# Recognition of an archaeal AbiEii/AbiGii family protein by a minibinder

The surface covered by this binder ran across strands, helices and loops of an archaeal nucleotidyl transferase of the AbiEii/AbiGii toxin family. It was rich in aromatic and aliphatic side chains, interspersed with charged groups and accessible backbone. The 89-residue minibinder laid its long second helix along this surface, with further contacts from its first and third helices.

Target sequence: MKKIFILTSYLQKKNLEGYVFKGGTCLAKAYLDHFRFSEDLDFTFIDQKLWEGKSTKNIKKICEERINTFGEQLEKISFGFKFDKKNINYVMLGSNNKLVTFKVHYISVLTGNPSFIKIQINFLEKIMFVPKTKELIPLIKINQFTKEDQIYFKEFLDFYKPIKIKVYDIREIVAEKVRSLLTRKTIKSRDAIDLLFIYNTFKIRPQDLLKETKEKLLFSIITYDKYKSNLILTKEKLQTLEFQYNEVYPLAIRSFNKEDFENYVKKLKPLLIEMAEEIKLK

Starting binder: GDLEERPSPLFNFLMKEVRDLDGDDDSLRRFLRFLEYEYKNALIHFILSVLLGGVSPDSPDSARSRLARFRPELVEVKREVLERYRARR

This is the structural model for those sequences.
């Protein structure tokens, strides 16, 4: 009785229930069926109302407590990770605990050298769309194995079972990618391919989400000094930036048309510049 | 007969994914990247299962043990691919 109750209570207190999965890996596993390589995990804390009316000091303390809880849960994998906030090989804190990166180390199959997966949490964000519950699908679907293969790989088949998890709405992914392009120190061409594939599949354009993106951008520059500083510099970076096909082609698993990519980025750059200028005029 | 080294089902599936690529160094490099990606996907599945509080049917110790056995299978696939590429002329 007591052990059964404790186990049931533990299962219902899932640490990830308070977080929503996002980013390129979410896009690949929940929406676009592994259209490209993506291996980092990105999360946003869900209960954004928790921050209302709290001082900076109180927010920092609460974020620290959440980091400790998450890190202690992550440590239960007993693989490639130790929860030690003083060791940047495992835990890197940013922006007064509003951002955290955990690193889970492994040995590369390809090189035999140490490598890692990053797990990043953003505690303060403007969420514009209700999160969805979706299945994260594997690269190889179980029905692609013969019955003989399934018997041979029986012990590994659990790695190919879908996982249900809360994820960003696809519109939130688009809005936050545009926000990230405007607030990131280094602009990466992979965000352009992500937006292209989203458009090809869902017919959602950054232009369709200007209001929501502006709200996320305004929140971000008020909340994070570095994002405000980066936005000021981004106009010049965008005017000289080239989203290069050759930089993204090796990342793609699903084929895509080079001309479509080049035409898409020609339209994307003026939009980003216009949005950056609108924010300054407020 | 003889002991027969058969390609693993994972190898056969992954070779289909790169079949449309040129049979050159780029095709090999992409296939090897698929192997690393597949291992990292298993690692991600394990991590998420622990963070979700046992969505996997097994304990973390059992899943960790299977992950540890999965890696040598992928290393063997790598070895087989490299041998086949070396043998092609």
């Amino acid at each position: 009785m007591k052990k059964i109750f404790i186990l049931t209570s533990y299962l219902q207190k899932k640490n990830l229930e308070g977080y929503v999965f996002k980013g390129g890996t979410c896009l690949a596993k929940a929406y676009l069926d592994h259209f490209r390589f993506s291996e980092d995990l990105d999360f946003t804390f869900i209960d954004q109302k928790l921050w209302e009316g709290k001082s900076t000091k109180n927010i920092k303390k609460i974020c620290e407590e959440r980091i400790n809880t998450f890190g202690e849960q992550l440590e239960k994998i007993s693989f490639g990770f130790k929860f030690d906030k003083k060791n940047i090989n495992y835990v890197m804190l940013g922006s007064n605990n509003k951002l955290v990166t955990f690193k889970v180390h492994y040995i590369s199959v390809l090189t035999g050298n140490p490598s890692f997966i990053k797990i990043q949490i953003n505690f303060l964000e403007k969420i514009m769309f209700v999160p969805k519950t979706k299945e994260l699908i594997p690269l190889i679907k179980i029905n692609q194995f013969t019955k003989e293969d399934q018997i041979y790989f029986k012990e590994f088949l659990d790695f190919y079972k879908p996982i249900k998890i809360k994820v960003y709405d696809i519109r939130e992914i688009v809005a936050e990618k545009v926000r990230s392009l405007l607030t990131r120190k280094t602009i990466k061409s992979r965000d352009a391919i992500d937006l292209l594939f989203i458009y090809n599949t869902f017919k959602i354009r950054p232009q369709d989400l200007l209001k929501e993106t502006k709200e996320k951008l305004l929140f971000s520059i008020i909340t994070y000094d570095k994002y405000k500083s980066n936005l000021i510099l981004t106009k010049e970076k965008l005017q000289t930036l080239e989203f290069q096909y050759n930089e993204v082609y090796p990342l793609a698993i699903r084929s895509f048309n080079k001309e479509d990519f080049e035409n898409y980025v020609k339209k994307l750059k003026p939009l980003l510049i216009e949005m950056a200028e609108e924010i300054k005029l407020k | 007969g003889d002991l027969e080294e058969r390609p693993s089902p994972l190898f056969n599936f992954l070779m289909k994914e790169v079949r449309d690529l040129d049979g050159d160094d780029d095709s090999l490099r992409r296939f090897l990247r698929f192997l690393e990606y597949e291992y990292k996907n298993a690692l991600i599945h394990f991590i998420l299962s622990v963070l979700l509080g046992g969505v996997s049917p097994d304990s973390p110790d059992s899943a960790r043990s299977r992950l540890a056995r999965f890696r040598p299978e992928l290393v063997e696939v790598k070895r087989e691919v490299l041998e086949r590429y070396r043998a092609r002329r």

Every structure and binding outcome described here came from computation, and none was measured. Each step applied its swaps to the current lead, which at first was the starting binder.

## Step 1: L10F and P57T

Binder Leu10, in the first helix, only grazed target Ile140, Phe153 and Tyr160, while Pro57, in the third, made no lasting contact. They became phenylalanine and threonine. The variant's affinity was estimated to be close to that of the current lead, which was retained. Neither new side chain settled against the target, so the added ring apparently found no useful partner.

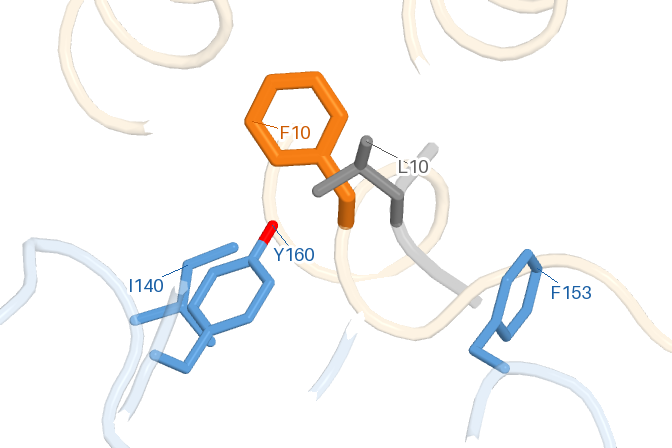
The L10F swap beside target Ile140, Phe153 and Tyr160, with the old side chain gray, the new one orange and target residues blue. These views use one predicted model apiece and draw its polar contacts as dashes; only those that persist from model to model count as bonds in the text.

## Step 2: L52Q and P60I

Leu52, in the binder's second helix, rested on target Leu16, and Pro60, in the third, brushed target Lys76. Swapping them for glutamine and isoleucine was expected to strengthen the complex, and this variant became the current lead.

Gln52 kept the Leu16 contact and added a hydrogen bond to the backbone of target Lys164, while Ile60 lay against Lys76. Glutamine can pack with its methylenes and bond with its amide, and isoleucine suits the hydrocarbon stem of a lysine. Either swap, or both, could have supplied the gain.

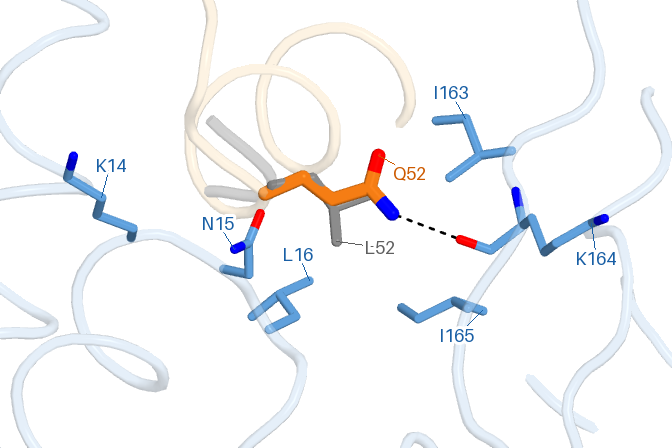
The L52Q swap with target Leu16, Ile163, Lys164 and their neighbors.

## Step 3: I47E and I60K

Binder Ile47, in the second helix, touched Val104 on a target strand, and binder Ile60 lay against target Lys76. When introduced together, glutamate at 47 and lysine at 60 were predicted to impair binding severely, and both were dropped.

Glu47 left Val104 and hydrogen-bonded to target Ser78, while Lys60 only skimmed target Glu75, Lys76 and Ser78. Stripping water from a carboxylate in a nonpolar site probably cost more than that bond repaid, although the lost packing at 60 may also have mattered.

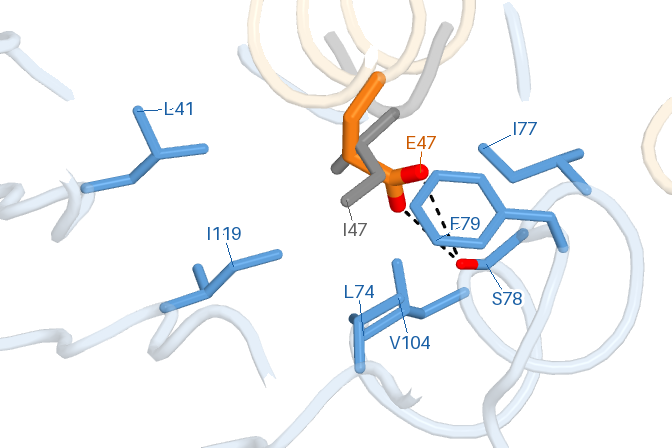
The I47E swap among target Leu74, Ile77, Ser78, Phe79, Val104 and Ile119.

## Step 4: K40I

Lys40, in the binder's second helix, formed a salt bridge with target Glu39 and a hydrogen bond with target Tyr106, and lay against both and against Ile117. With isoleucine in its place, modelled binding was preserved, and the current lead stood.

Ile40 still touched Glu39 and Tyr106, but its polar bonds were gone, as was the one from binder Glu36 to Tyr106. Those bonds may have offered little net benefit, as often happens when water competes for the same groups.

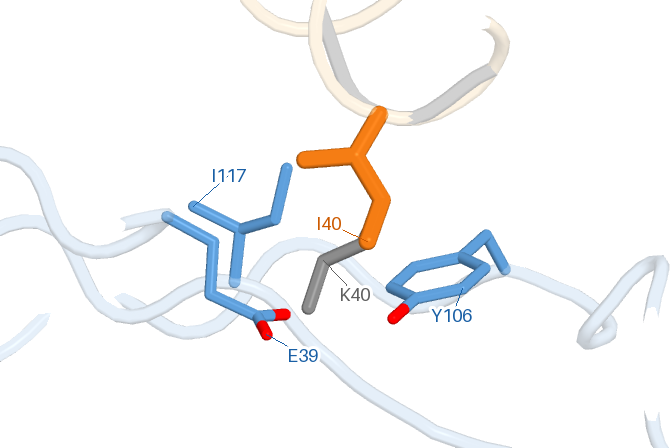
The K40I swap facing target Glu39, Tyr106 and Ile117.

## Step 5: F34V and L43I

In the binder's second helix, Phe34 met target Leu139 and Ile253, and Leu43 sat among target Phe79, Tyr106 and Ile117. Changing them to valine and isoleucine was, by prediction, a neutral event for binding, and neither swap was kept.

Ile43 had the same partners as leucine, and Val34 touched target Phe37. Retained nonpolar packing seemed sufficient, even though binder Arg30 and Glu38 lost their hydrogen bonds to the target.

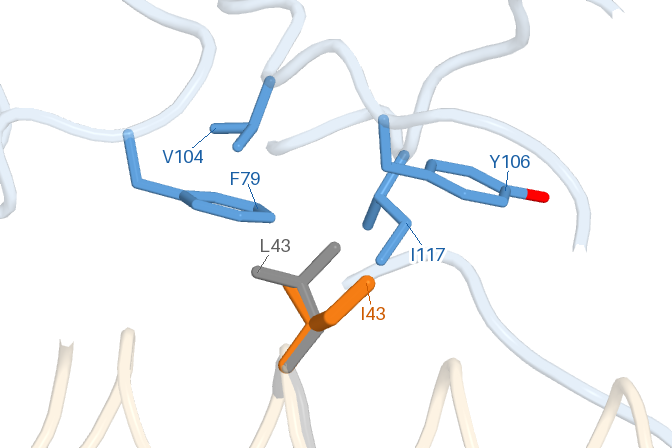
The L43I swap with target Phe79, Val104, Tyr106 and Ile117.

## Step 6: L32A and A42P

Binder Leu32, which touched target Leu110, became alanine, and binder Ala42, which touched target Phe159, became proline. The essential result was a much weaker predicted interaction, and the pair was discarded.

Both new residues kept those partners, so their own contacts did not explain the loss. Proline lacks a backbone amide hydrogen and may have strained the second helix, consistent with nearby binder Ile44 parting from target Ile117. The swaps were not tested separately, however.

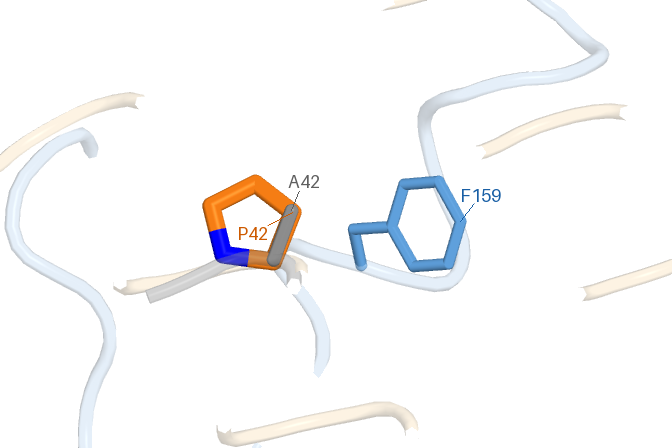
The A42P swap next to target Phe159.

## Step 7: L10V

In the current lead, binder Leu10 rested on target Phe153. The affinity of the valine variant was estimated to be higher, and it became the new lead.

Val10 nestled against target Phe145, Phe156 and Tyr160. In the preceding binder loop, Arg6 gained target Tyr152 and Phe153, and Ser8 gained Phe156, although binder Arg69 lost its salt bridge to target Glu155. The shorter side chain probably let this end of the binder sit differently on the aromatic patch, in a fit that neither leucine nor phenylalanine had offered.

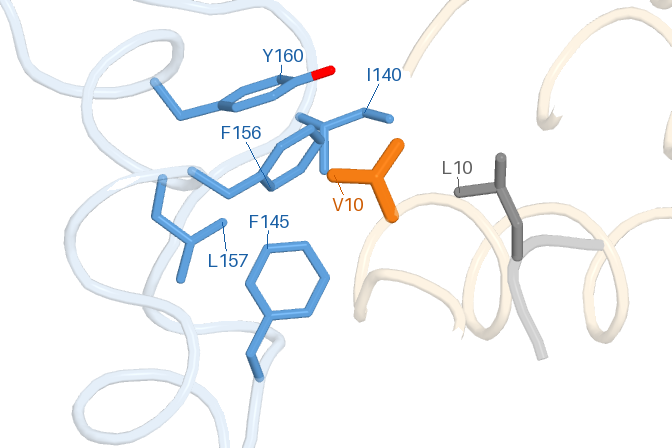
The L10V swap, with the old binder laid onto the new pose, near target Phe145, Phe156 and Tyr160.

## Step 8: F46M and I47M

Binder Phe46 touched target Ile77, and its neighbor Ile47 now touched target Val104 and Ile119. Methionine at both positions was expected to weaken the complex, so the current lead remained.

Met46 shifted to target Phe79 and Phe159, and Met47 added target Leu74, Ile77 and Phe79. Meanwhile binder Ala42 lost Phe159 and binder Leu43 lost Phe79. The flexible methionines may have displaced their neighbors and cost more to hold still, though their separate effects were unresolved.

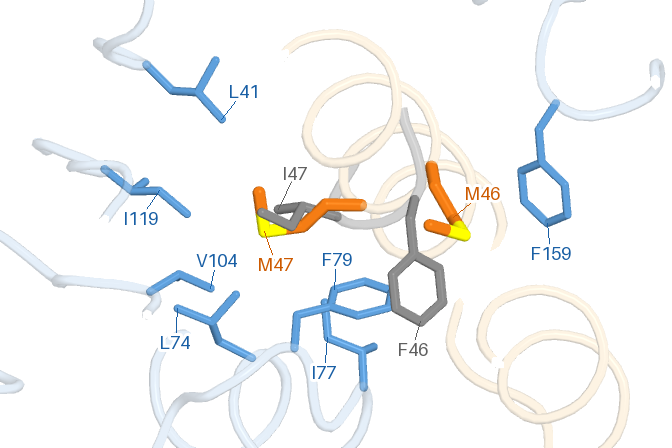
The I47M and F46M swaps among target Ile77, Phe79, Val104, Ile119 and Phe159.

## Step 9: R6K

Binder Arg6 lay in a loop against target Tyr152 and Phe153. When introduced here, lysine had no appreciable effect on computed binding and was not adopted. Lys6 kept both aromatic partners and formed a salt bridge with target Asp149, a pairing perhaps too exposed to water to add much.

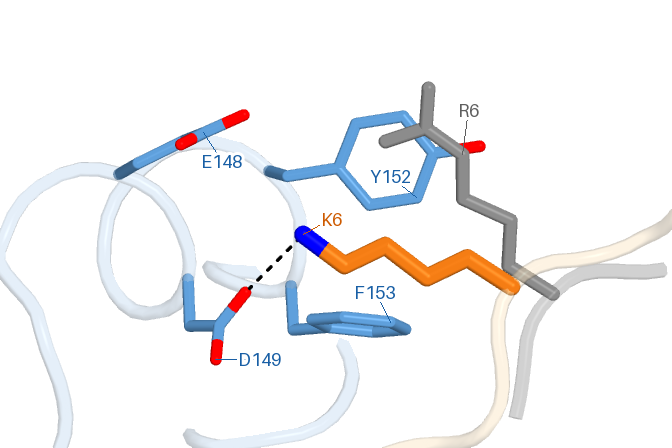
The R6K swap with target Glu148, Asp149, Tyr152 and Phe153.

## Step 10: R6K and R71Y

The swap of binder Arg6, on target Tyr152 and Phe153, was repeated alongside R71Y in the third helix. Arg71 hydrogen-bonded to the backbone of target Ile107 and Ser108 and touched Ile107 and Val109. Predicted binding was preserved, leaving the current lead in place.

Lys6 again paired with target Asp149. Tyr71 lay along target residues 107 to 109 and kept the bond to Ser108, so ring packing may have offset the lost bond to Ile107.

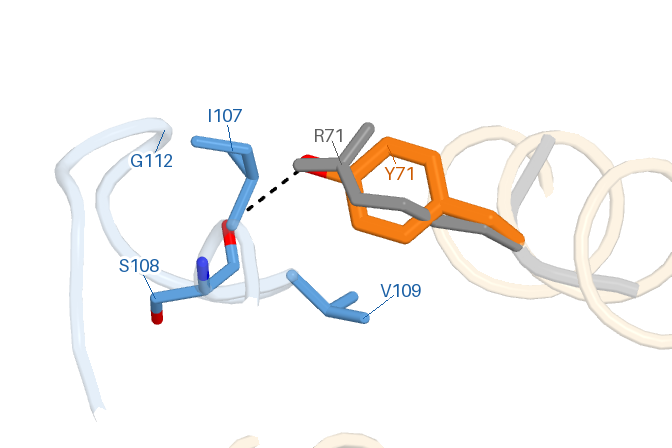
The R71Y swap beside target Ile107, Ser108, Val109 and Gly112.

## Step 11: F13L and L43I

Phe13, in the binder's first helix, contacted target Ile140, Gln144 and Phe145, while binder Leu43 met target Phe79, Tyr106 and Ile117. Leucine at 13 with isoleucine at 43 amounted to neither gain nor loss in predicted binding, and the lead did not change.

Leu13 gave up only Gln144, and Ile43 again matched leucine's contacts. Both sites appeared to accept more than one hydrophobic shape.

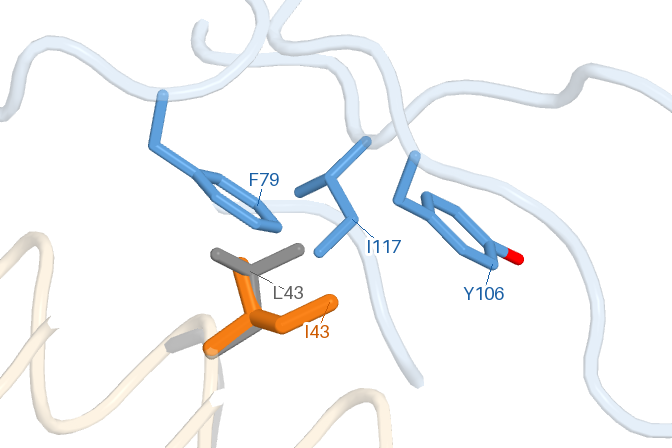
The L43I swap against target Phe79, Tyr106 and Ile117.

## Step 12: V50G

Val50, late in the binder's second helix, leaned on target Lys76 and Ile77, and its backbone hydrogen-bonded to target Gln73. The main finding for glycine here was a weaker modelled interaction, and the swap was set aside.

Gly50 made only glancing contact with Gln73 and Ile77, and the hydrogen bond disappeared. The missing side chain and glycine's low helix propensity probably both contributed.

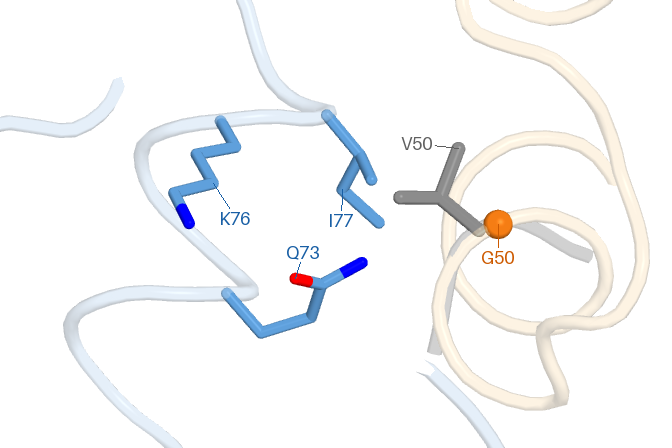
The V50G swap near target Gln73, Lys76 and Ile77.

## Step 13: L51Y

Binder Leu51, next along the helix, sat among target Leu16, Phe70, Gln73 and Leu74. The tyrosine variant's affinity was estimated to be lower than that of the current lead, which was kept.

Tyr51 retained those partners, reached target Asn15 and hydrogen-bonded to the backbone of Phe70 and Leu74, so local contacts did not explain the decline. Binder Arg6 and Ser8 lost their aromatic partners, suggesting that the larger ring may have shifted the binder's seating.

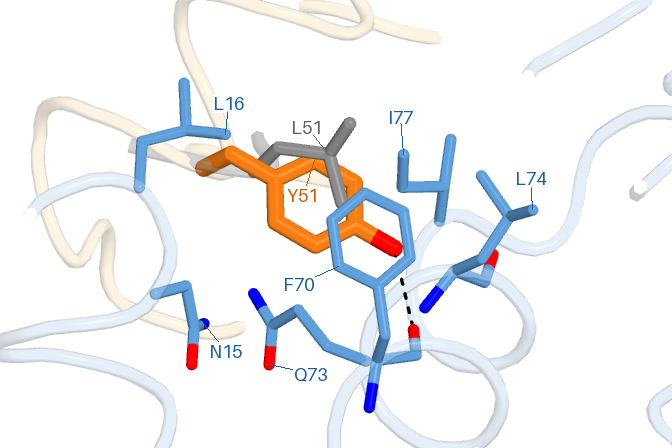
The L51Y swap among target Asn15, Leu16, Phe70, Gln73 and Leu74.

## Step 14: R6K and F13L

Binder Arg6 touched target Tyr152 and Phe153, and binder Phe13 touched target Ile140, Gln144 and Phe145. Swapping them for lysine and leucine was expected to leave the complex about as strong, and neither was carried forward.

Lys6 held both rings, this time without a salt bridge, and Leu13 held Ile140 and Phe145. As before, conserved packing was the likely explanation.

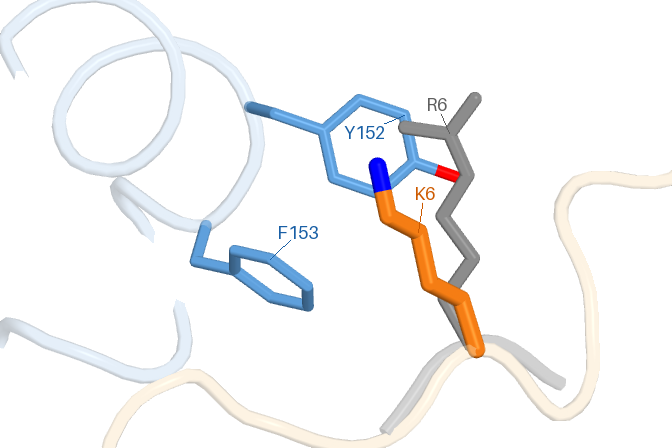
The R6K swap beside target Tyr152 and Phe153.

## The resulting design

The best design was the lead from step 7, which carried L10V, L52Q and P60I. It was predicted to bind better than the starting binder, and its interface was modelled with confidence.

Final binder: GDLEERPSPVFNFLMKEVRDLDGDDDSLRRFLRFLEYEYKNALIHFILSVLQGGVSPDSIDSARSRLARFRPELVEVKREVLERYRARR

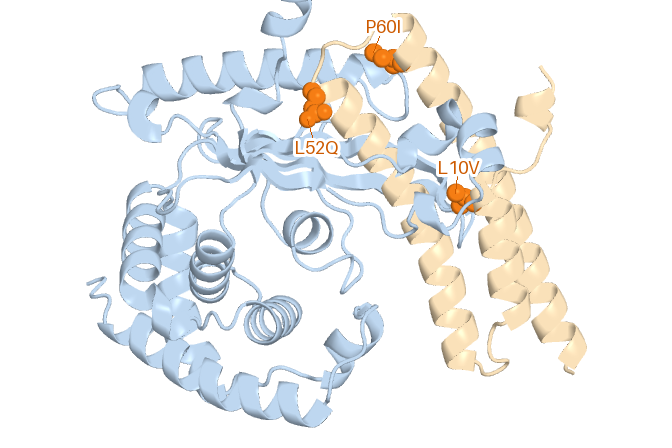
The whole final complex, with the target pale blue, the binder pale orange and side chains that differ from the start as orange spheres.

## What the target wanted from a binder

The predictions favored an uninterrupted second helix with a closely fitted nonpolar face. On the binder, this meant leucine or isoleucine at 43, Phe46 and Val50 against target Ile77, Ile47 against target Val104 and Ile119, and Leu51 near target Phe70 and Leu74. Binder Glu36, Tyr37, Asn41 and His45 supplied hydrogen bonds and Ile44 supplied packing, though none was tested by a swap.

Around this core, the models favored a compact valine at binder position 10 for the target's aromatic patch, together with the combination of a backbone-bonding glutamine at 52 and an aliphatic isoleucine at 60. Binder positions 6, 13, 34, 40 and 71 tolerated substitutes that maintained packing, and a salt bridge gained at 6 or lost at 40 made little predicted difference.

The predictions disfavored glycine at 50, tyrosine at 51 and paired methionines at 46 and 47. The largest losses came with the variants that put charges at 47 and 60, or proline at 42 alongside alanine at 32. Fit and helix integrity appeared to matter more than simply reaching additional target residues.